# Editing a Minibinder Against a Paenibacillaceae ATPase

Target, an ATPase from Paenibacillaceae (possibly a single domain): MGSVIAAMETKVTGQTQSAGFQIGVRRTLPITREQAWAYVTSADGIRQWLGEGAELHFEPKYRYRTGSGAEGEVRVVKPQQQLRLTWQKPGWAKPSTIQIRLIENGSGKTTVSFHQENLADATAREAMKQHWEEVLQHMLNHTNNGV

Starting design: QPPSDTELEDLVLQYPKSPLLRRAYAKAPDVYEDPGYDGPFEPMTPEEAAEVMRRFGFSDDEIAEILQ

Predicted complex (target, then binder):
């Protein structure tokens, strides 16, 4: 009786076969795609979502390093629509992949979606979920106050 | 396999003018988890996109409309 019941338990939340642990956090904000992209590519925005000390150029294959020593490579750039890059903290065995999607929702609103995959474990996943929630709140406060 | 929120976002990004996909996306939750998603983050072929749309319950006529 016991072994069959144990085998029926669900897999750990956010774990996948080939992409490690994953997390997606999104929110519809009362801003245009242009405003959302401006935040994502701004110095203030980059400090919040990527980290202090990063100089990020939006070209595929550009490599970056943050002040905390995180490293990565820009993979996809579609202005006002999508950004994909890798991100690896010091000590991690492999990079994660971050994707930012900006989805027009009509009437001056945009859904801003952060997704991150290839995280090593559930602890990393929960930390990144909290980080992306904080980024979305900062983005709302920053852009709602006008430019 | 059940469709994921990540797959829905990929469809919406790839076919941004589809009112069918926009309506489906408007119902998606604000915080999502993608258990079991194993797809690449590259543009889907039309065949791959159609398979995902079938899993979301779109009819063949709706799929043809989206892919046009």
């Amino acid at each position: 009786m016991g072994s069959v019941i144990a085998a029926m338990e669900t897999k750990v939340t956010g774990q996948t076969q080939s992409a490690g642990f994953q997390i997606g956090v999104r929110r519809t904000l009362p801003i245009t795609r242009e405003q959302a992209w401006a935040y994502v590519t701004s110095a203030d925005g980059i400090r919040q979502w990527l980290g202090e000390g990063a100089e990020l150029h939006f070209e595929p294959k550009y490599r970056y390093r943050t002040g905390s020593g995180a490293e990565g490579e820009v993979r996809v750039v579609k202005p006002q629509q999508q950004l994909r890059l890798t991100w690896q903290k010091p000590g991690w065995a492999k990079p994660s992949t971050i994707q930012i999607r900006l989805i027009e929702n009509g009437s001056g609103k945009t859904t801003v979606s952060f997704h991150q995959e290839n995280l090593a474990d559930a602890t990393a996943r929960e930390a990144m979920k909290q980080h992306w929630e904080e980024v979305l709140q900062h983005m709302l406060n920053h852009t709602n106050n006008g430019v | 396999q059940p469709p994921s929120d990540t797959e829905l976002e990929d469809l919406v990004l790839q076919y941004p003018k589809s009112p069918l996909l926009r309506r489906a996306y408007a119902k998606a939750p604000d915080v999502y988890e993608d258990p079991g998603y194993d797809g690449p983050f590259e543009p889907m072929t039309p065949e791959e996109a159609a398979e995902v749309m079938r899993r979301f319950g779109f009819s063949d006529d709706e799929i043809a409309e989206i892919l046009q």

All structures and binding effects described here came from computation, not experiment.

## Round 1: E9L

E9L made the design a poorer predicted binder and was dropped. Glu9, in the binder's first helix, had formed salt bridges with target Arg26 and Arg101, hydrogen-bonded to Ser113 and packed against Ile103. Leucine offers neither charge nor a side-chain hydrogen bond, which may explain why the variant found no reliable placement.

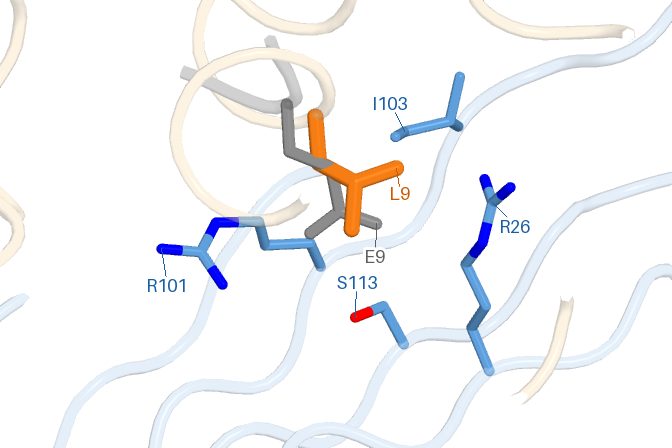
E9L, with the old side chain in gray, the new one in orange, and target Arg26, Arg101, Ile103 and Ser113 in blue. These views use one predicted model apiece and draw its polar contacts as dashes; the text goes by what most predictions agree on, which may be fewer bonds.

## Round 2: V12M, A28W, P29Y

Together, V12M, A28W and P29Y gave a much poorer predicted binder, which was discarded. Binder Val12 had only grazed target Ile103. In a binder loop, Ala28 lay near target Arg26, and the Pro29 backbone hydrogen-bonded to it. Bulky aromatics may have distorted this loop, but without a trustworthy model of the complex, the cause remained uncertain.

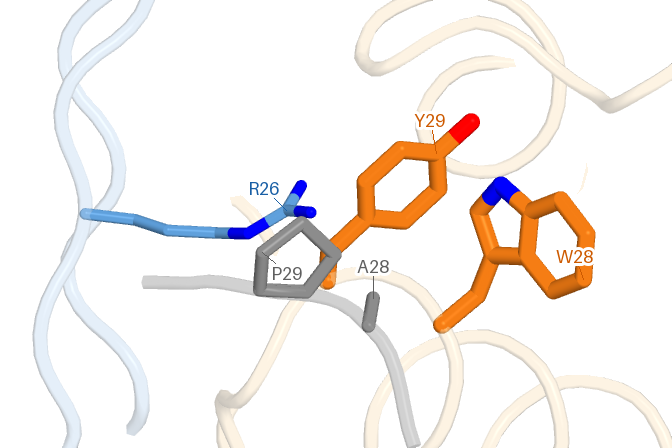
P29Y and A28W laid onto the earlier design's pose, beside target Arg26.

## Round 3: D10M

With D10M, the design was neither a better nor a poorer predicted binder, so Asp10 stayed. The edit reduced a salt bridge between the first helix and target Arg101 to a glancing contact, while binder Tyr25 gained a hydrogen bond to target Arg26. Either the bridge mattered little or the new bond compensated.

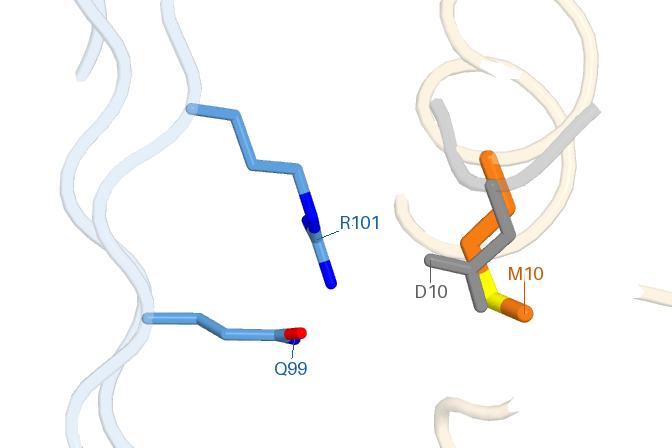
D10M near target Gln99 and Arg101.

## Round 4: D30W, Y32E, D38H

The combination of D30W, Y32E and D38H was a far poorer predicted binder and was not kept. Binder Asp30 and Tyr32 had paired, backbone to backbone, with target strand residues Arg26 and Gly24. Asp38, in a binder loop, had hydrogen-bonded to target Ser18. The variant could not be placed convincingly, and no single edit could be blamed.

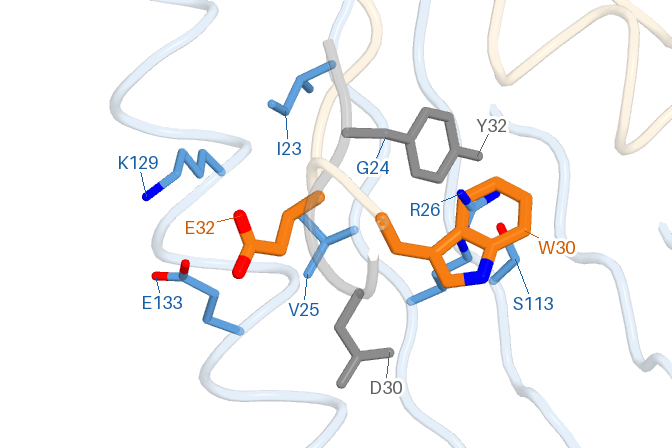
Y32E and D30W laid onto the earlier design's pose, near target Ile23, Gly24, Val25 and Arg26.

## Round 5: E7Q, D38L

E7Q with D38L yielded a better predicted binder, which became the working design. Binder position 7, in the first helix, made no lasting contact before or after. Leu38 left the aspartate's site at target Gln17 and Ser18 to pack against Arg84, Thr97, Gln99, His115 and Glu117, its backbone hydrogen-bonding to Glu117. Leucine plausibly suited the nonpolar portions of these side chains, although its effect was not isolated.

The whole binder also shifted. Its Asp5 and Glu9 lost their salt bridges to target Arg26, while the backbones of its Tyr25 and Ala28 gained hydrogen bonds to that arginine.

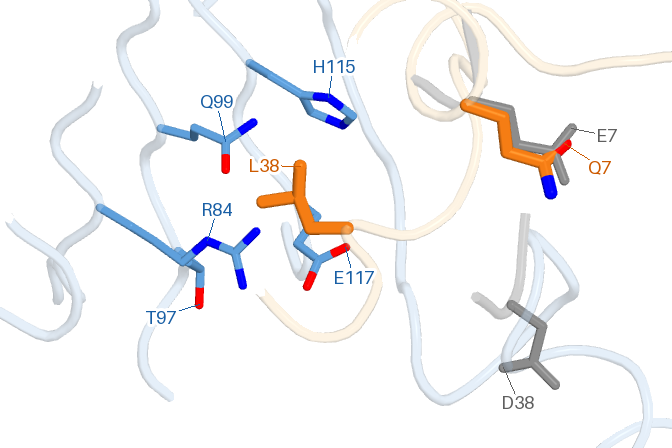
D38L and E7Q, with the old binder laid onto the new pose, and target Arg84, Thr97, Gln99, His115 and Glu117.

## Round 6: D5N

D5N produced a better predicted binder and was carried forward. In the shifted pose, neither aspartate nor asparagine at this first-helix position engaged the target consistently. The edit removed a negative charge, but the contacts did not explain the gain.

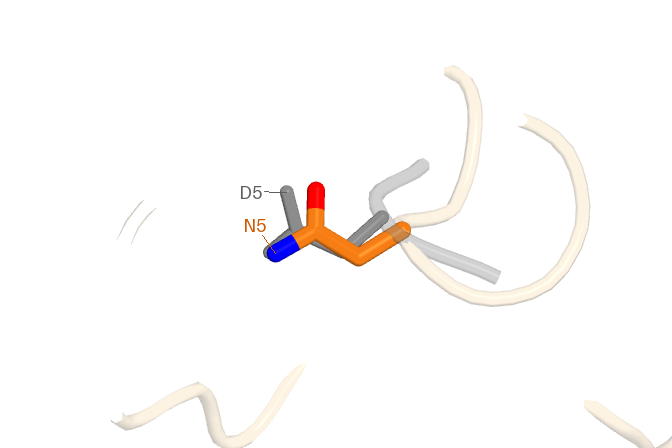
D5N, with no target residue close enough to be drawn.

## Round 7: L13M, A28D, Y32F

A much poorer predicted binder resulted from L13M, A28D and Y32F, leaving the working design unchanged. All the edited positions kept their target partners: Met13 packed on Gln81, Arg101 and Ile103, the Asp28 backbone bonded to Arg26, and Phe32 lay against Gly24 and His115. Binder Thr6 lost a backbone hydrogen bond to target Arg101, which seemed too little to explain the decline.

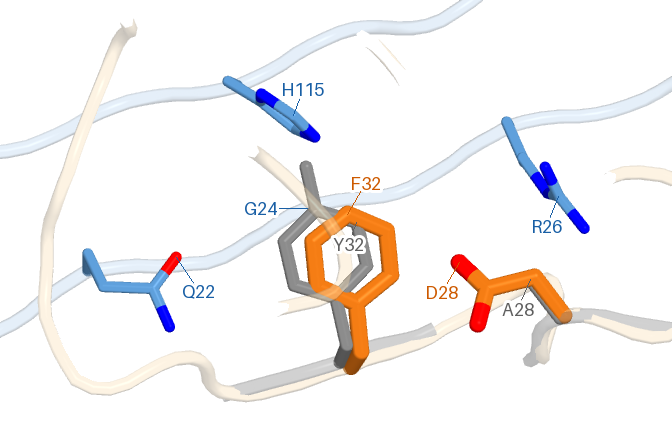
Y32F and A28D near target Gln22, Gly24, Arg26 and His115.

## Round 8: Y32E, L38P, F41R

Y32E, L38P and F41R together made a better predicted binder, the new working design. On the binder's strand, Glu32 kept the backbone bond to target Gly24 but lost the tyrosine's packing. In the following loop, Pro38 gave up the leucine's contacts and only brushed the target. Arg41 exchanged the phenylalanine's contact with target Val76 for a salt bridge to Glu117 and packing against Arg84, despite their like charges.

Binder Glu33 also gained a salt bridge to target Lys129, while Asp34 packed on Phe21 and paired with the Gln22 backbone. This longer strand pairing and the new charge pairs may have outweighed the lost packing. Y32E, also present in round 4, was evidently tolerable in this setting.

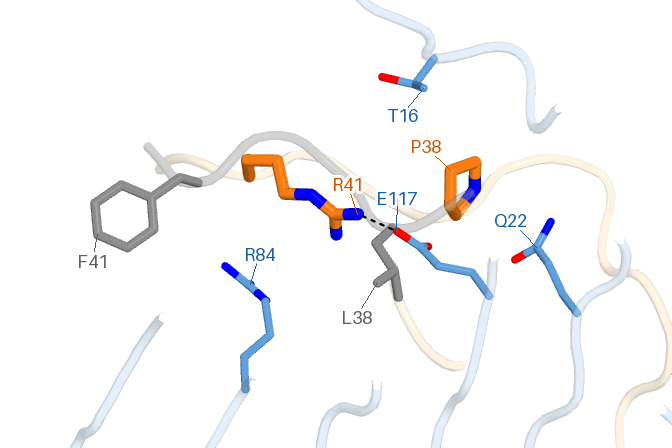
L38P and F41R, with the old binder laid onto the new pose, near target Thr16, Gln22, Arg84 and Glu117.

## Round 9: E33K, Y37L

The variant carrying E33K and Y37L was a poorer predicted binder and was set aside. Binder Glu33 had formed salt bridges with Arg125 and Lys129 on a target helix. Lysine barely reached them, as charge repulsion would suggest. In the binder's loop, Leu37 lost the tyrosine's contacts with target Gly14 and Gln15, though its backbone bonded to Gln22. Either edit could have contributed.

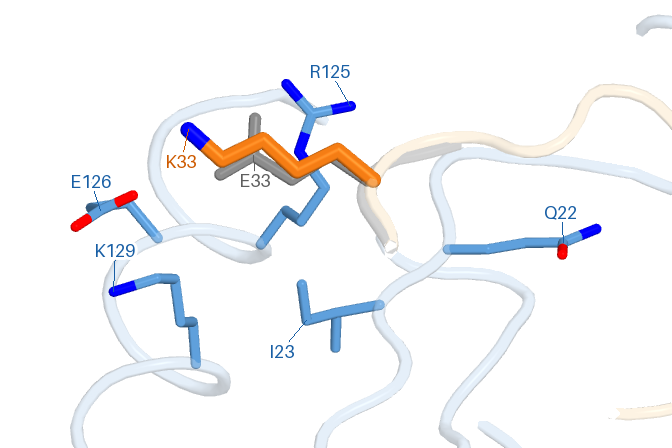
E33K near target Gln22, Ile23, Arg125, Glu126 and Lys129.

## Round 10: D34E, G36T

Introducing D34E and G36T gave a poorer predicted binder, so neither was retained. Asp34, just past the binder's strand, had packed on target Phe21, hydrogen-bonded to the Gln22 backbone and formed a salt bridge with Arg125. Glutamate kept only a faint contact with Gln22, and binder Thr36 added no steady one. The pose shifted, and binder Arg41 lost its bridge to target Glu117. The longer acid may have fitted badly, or the loop may have needed glycine's flexibility.

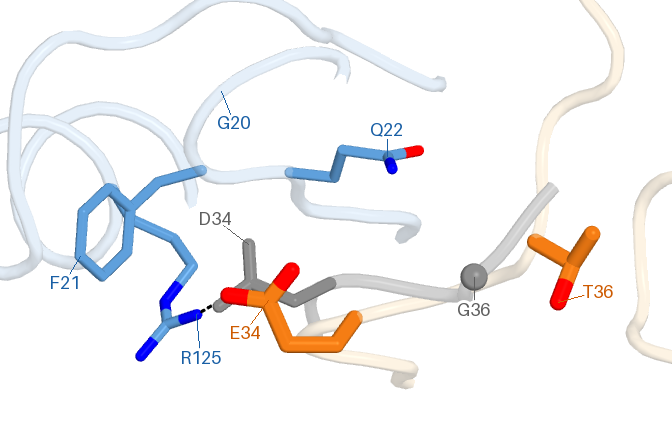
D34E and G36T near target Gly20, Phe21, Gln22 and Arg125.

## Round 11: Y25R, R41K

Y25R and R41K left the design a far poorer predicted binder, and both were rejected. Tyr25, in the binder's second helix, had packed against target Arg26, Ile103 and Thr111. Arginine replaced that ring with a positive charge beside Arg26, a plausible source of repulsion. Lys41 preserved the charge that had paired with target Glu117, but with shorter reach. No dependable pose emerged to test either explanation.

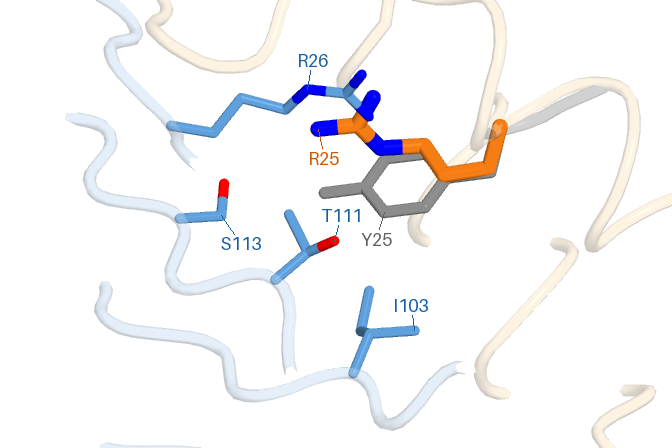
Y25R laid onto the earlier design's pose, near target Arg26, Ile103, Thr111 and Ser113.

## Round 12: E42R, F56L

With E42R and F56L, the design became a better predicted binder, and both edits entered the working design. Neither binder position 42, in a loop, nor position 56, in the third helix, held a persistent target contact before or after. A backbone hydrogen bond to target Gln22 passed from binder Pro35 to Gly36, hinting at a loop adjustment, but the reason for the gain was unclear.

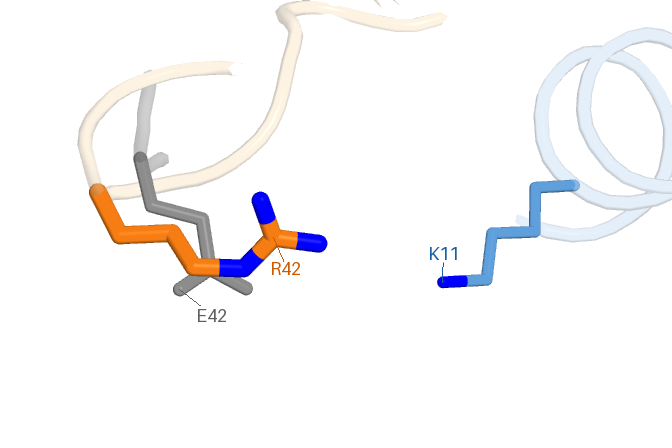
E42R near target Lys11.

## Round 13: R22N

R22N alone made a much poorer predicted binder and was abandoned. Arg22, in the binder's second helix, had only skimmed target Glu104, and asparagine lost even that. Farther away, binder Asp30 lost its packing on target Arg26, Glu33 its bridge to Lys129, and Asp34 its packing on Phe21. The arginine may therefore have supported the binder's shape or alignment.

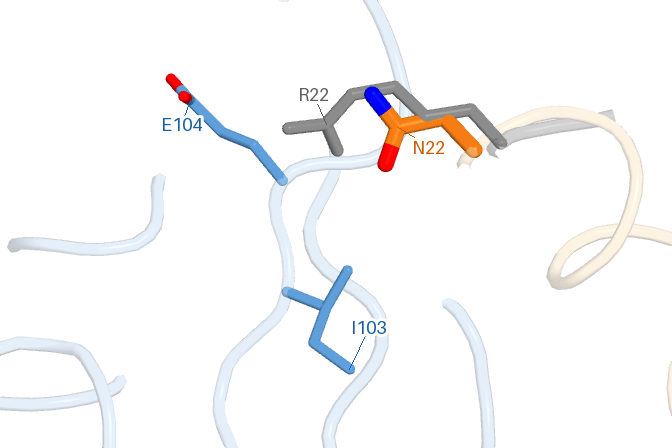
R22N near target Ile103 and Glu104.

## Round 14: V31Y, E48Y

Pairing V31Y with E48Y produced a far poorer predicted binder, which was not pursued. Val31, on the binder's strand, had packed against target Lys129. Tyrosine instead packed on target Val25 and hydrogen-bonded to Glu133, while binder position 48, in the third helix, stayed off the interface. The pose moved, and binder Gly36 and Pro38 lost contacts with target Gln22 and Ala19. The larger ring may have won its contacts by displacing the loop.

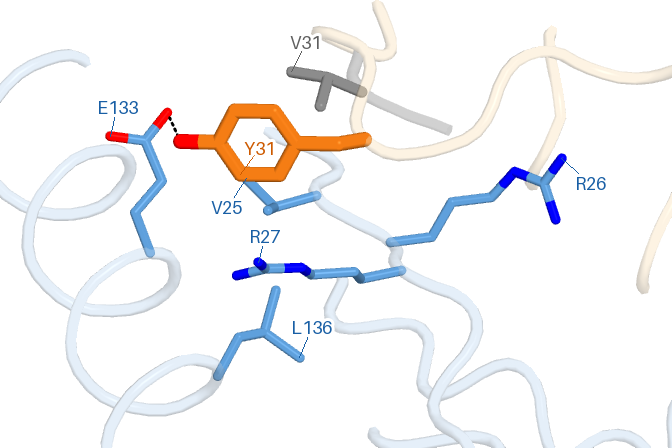
V31Y, with the old binder laid onto the new pose, near target Val25, Arg26, Arg27, Glu133 and Leu136.

## Round 15: E33R, E47M

The design with E33R and E47M was a much poorer predicted binder and was discarded. Binder Arg33 lost the glutamate's salt bridges to target Arg125 and Lys129, and the pose shifted, with losses at target Phe21, Arg26 and Arg101. Position 47, in the binder's third helix, had no stable contact in either form. As in round 9, a positive residue 33 seemed ill-suited to its basic neighbors, though it was again not tested alone.

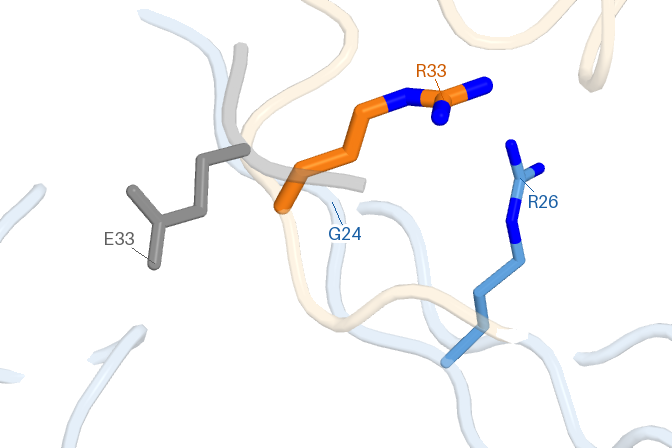
E33R, with the old binder laid onto the new pose, near target Gly24 and Arg26.

## Round 16: E32A, E47L

E32A and E47L gave a far poorer predicted binder and were not adopted. Binder Ala32 retained the backbone bond to target Gly24, and Leu47 stayed clear of the target. Yet binder Pro29, Glu33 and Asp34 lost contacts with target Arg26, Lys129 and Phe21, respectively. Alanine's weak preference for strands or a structural role for Glu47 could have been responsible.

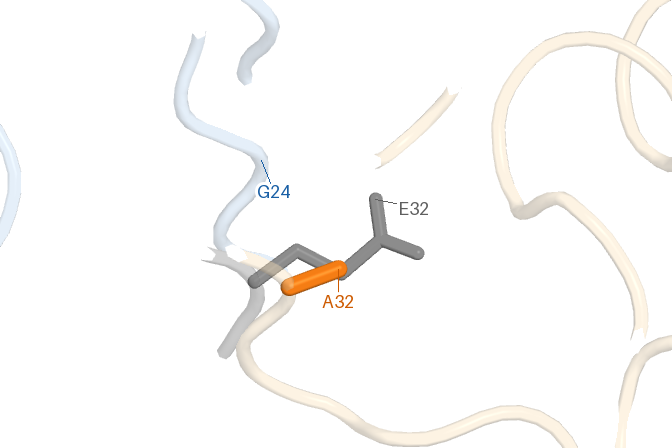
E32A beside target Gly24.

## The resulting design

The working design from round 12 was the best overall. It was a far better predicted binder than the start, with a confidently modelled interface, and differed from it by D5N, E7Q, Y32E, D38P, F41R, E42R and F56L.

Final design: QPPSNTQLEDLVLQYPKSPLLRRAYAKAPDVEEDPGYPGPRRPMTPEEAAEVMRRLGFSDDEIAEILQ

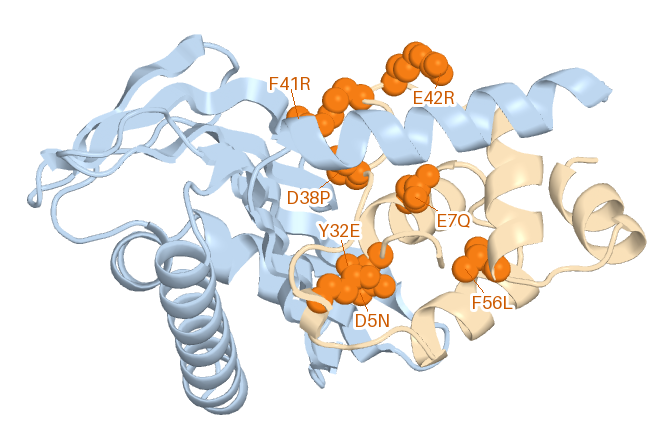
The whole final complex, with the target in pale blue, the binder in pale orange and side chains that differ from the start as orange spheres.

## What the target wants

The predictions favored a binder whose residues 30 to 34 paired, backbone to backbone, with the target strand at Arg26, Gly24 and Gln22. Along this segment, they favored compact Val31 and acidic Glu33 and Asp34, facing target Lys129 and Arg125. On one side, binder Glu9 supplied an acid for target Arg101 and Ser113, Leu13 supplied nonpolar packing against Arg101, and Tyr25 laid an aromatic ring against Arg26, Ile103 and Thr111. On the other, binder Arg41 offered a long basic side chain to target Glu117.

The predictions argued against removing the acid at binder position 9 or replacing Arg22 with asparagine, whereas Asp10 appeared replaceable. Less certainly, because these edits came in groups, they disfavored a positive charge at 25 or 33, a longer acid at 34, bulky aromatics at 28 to 31, and hydrophobic replacements for Glu47.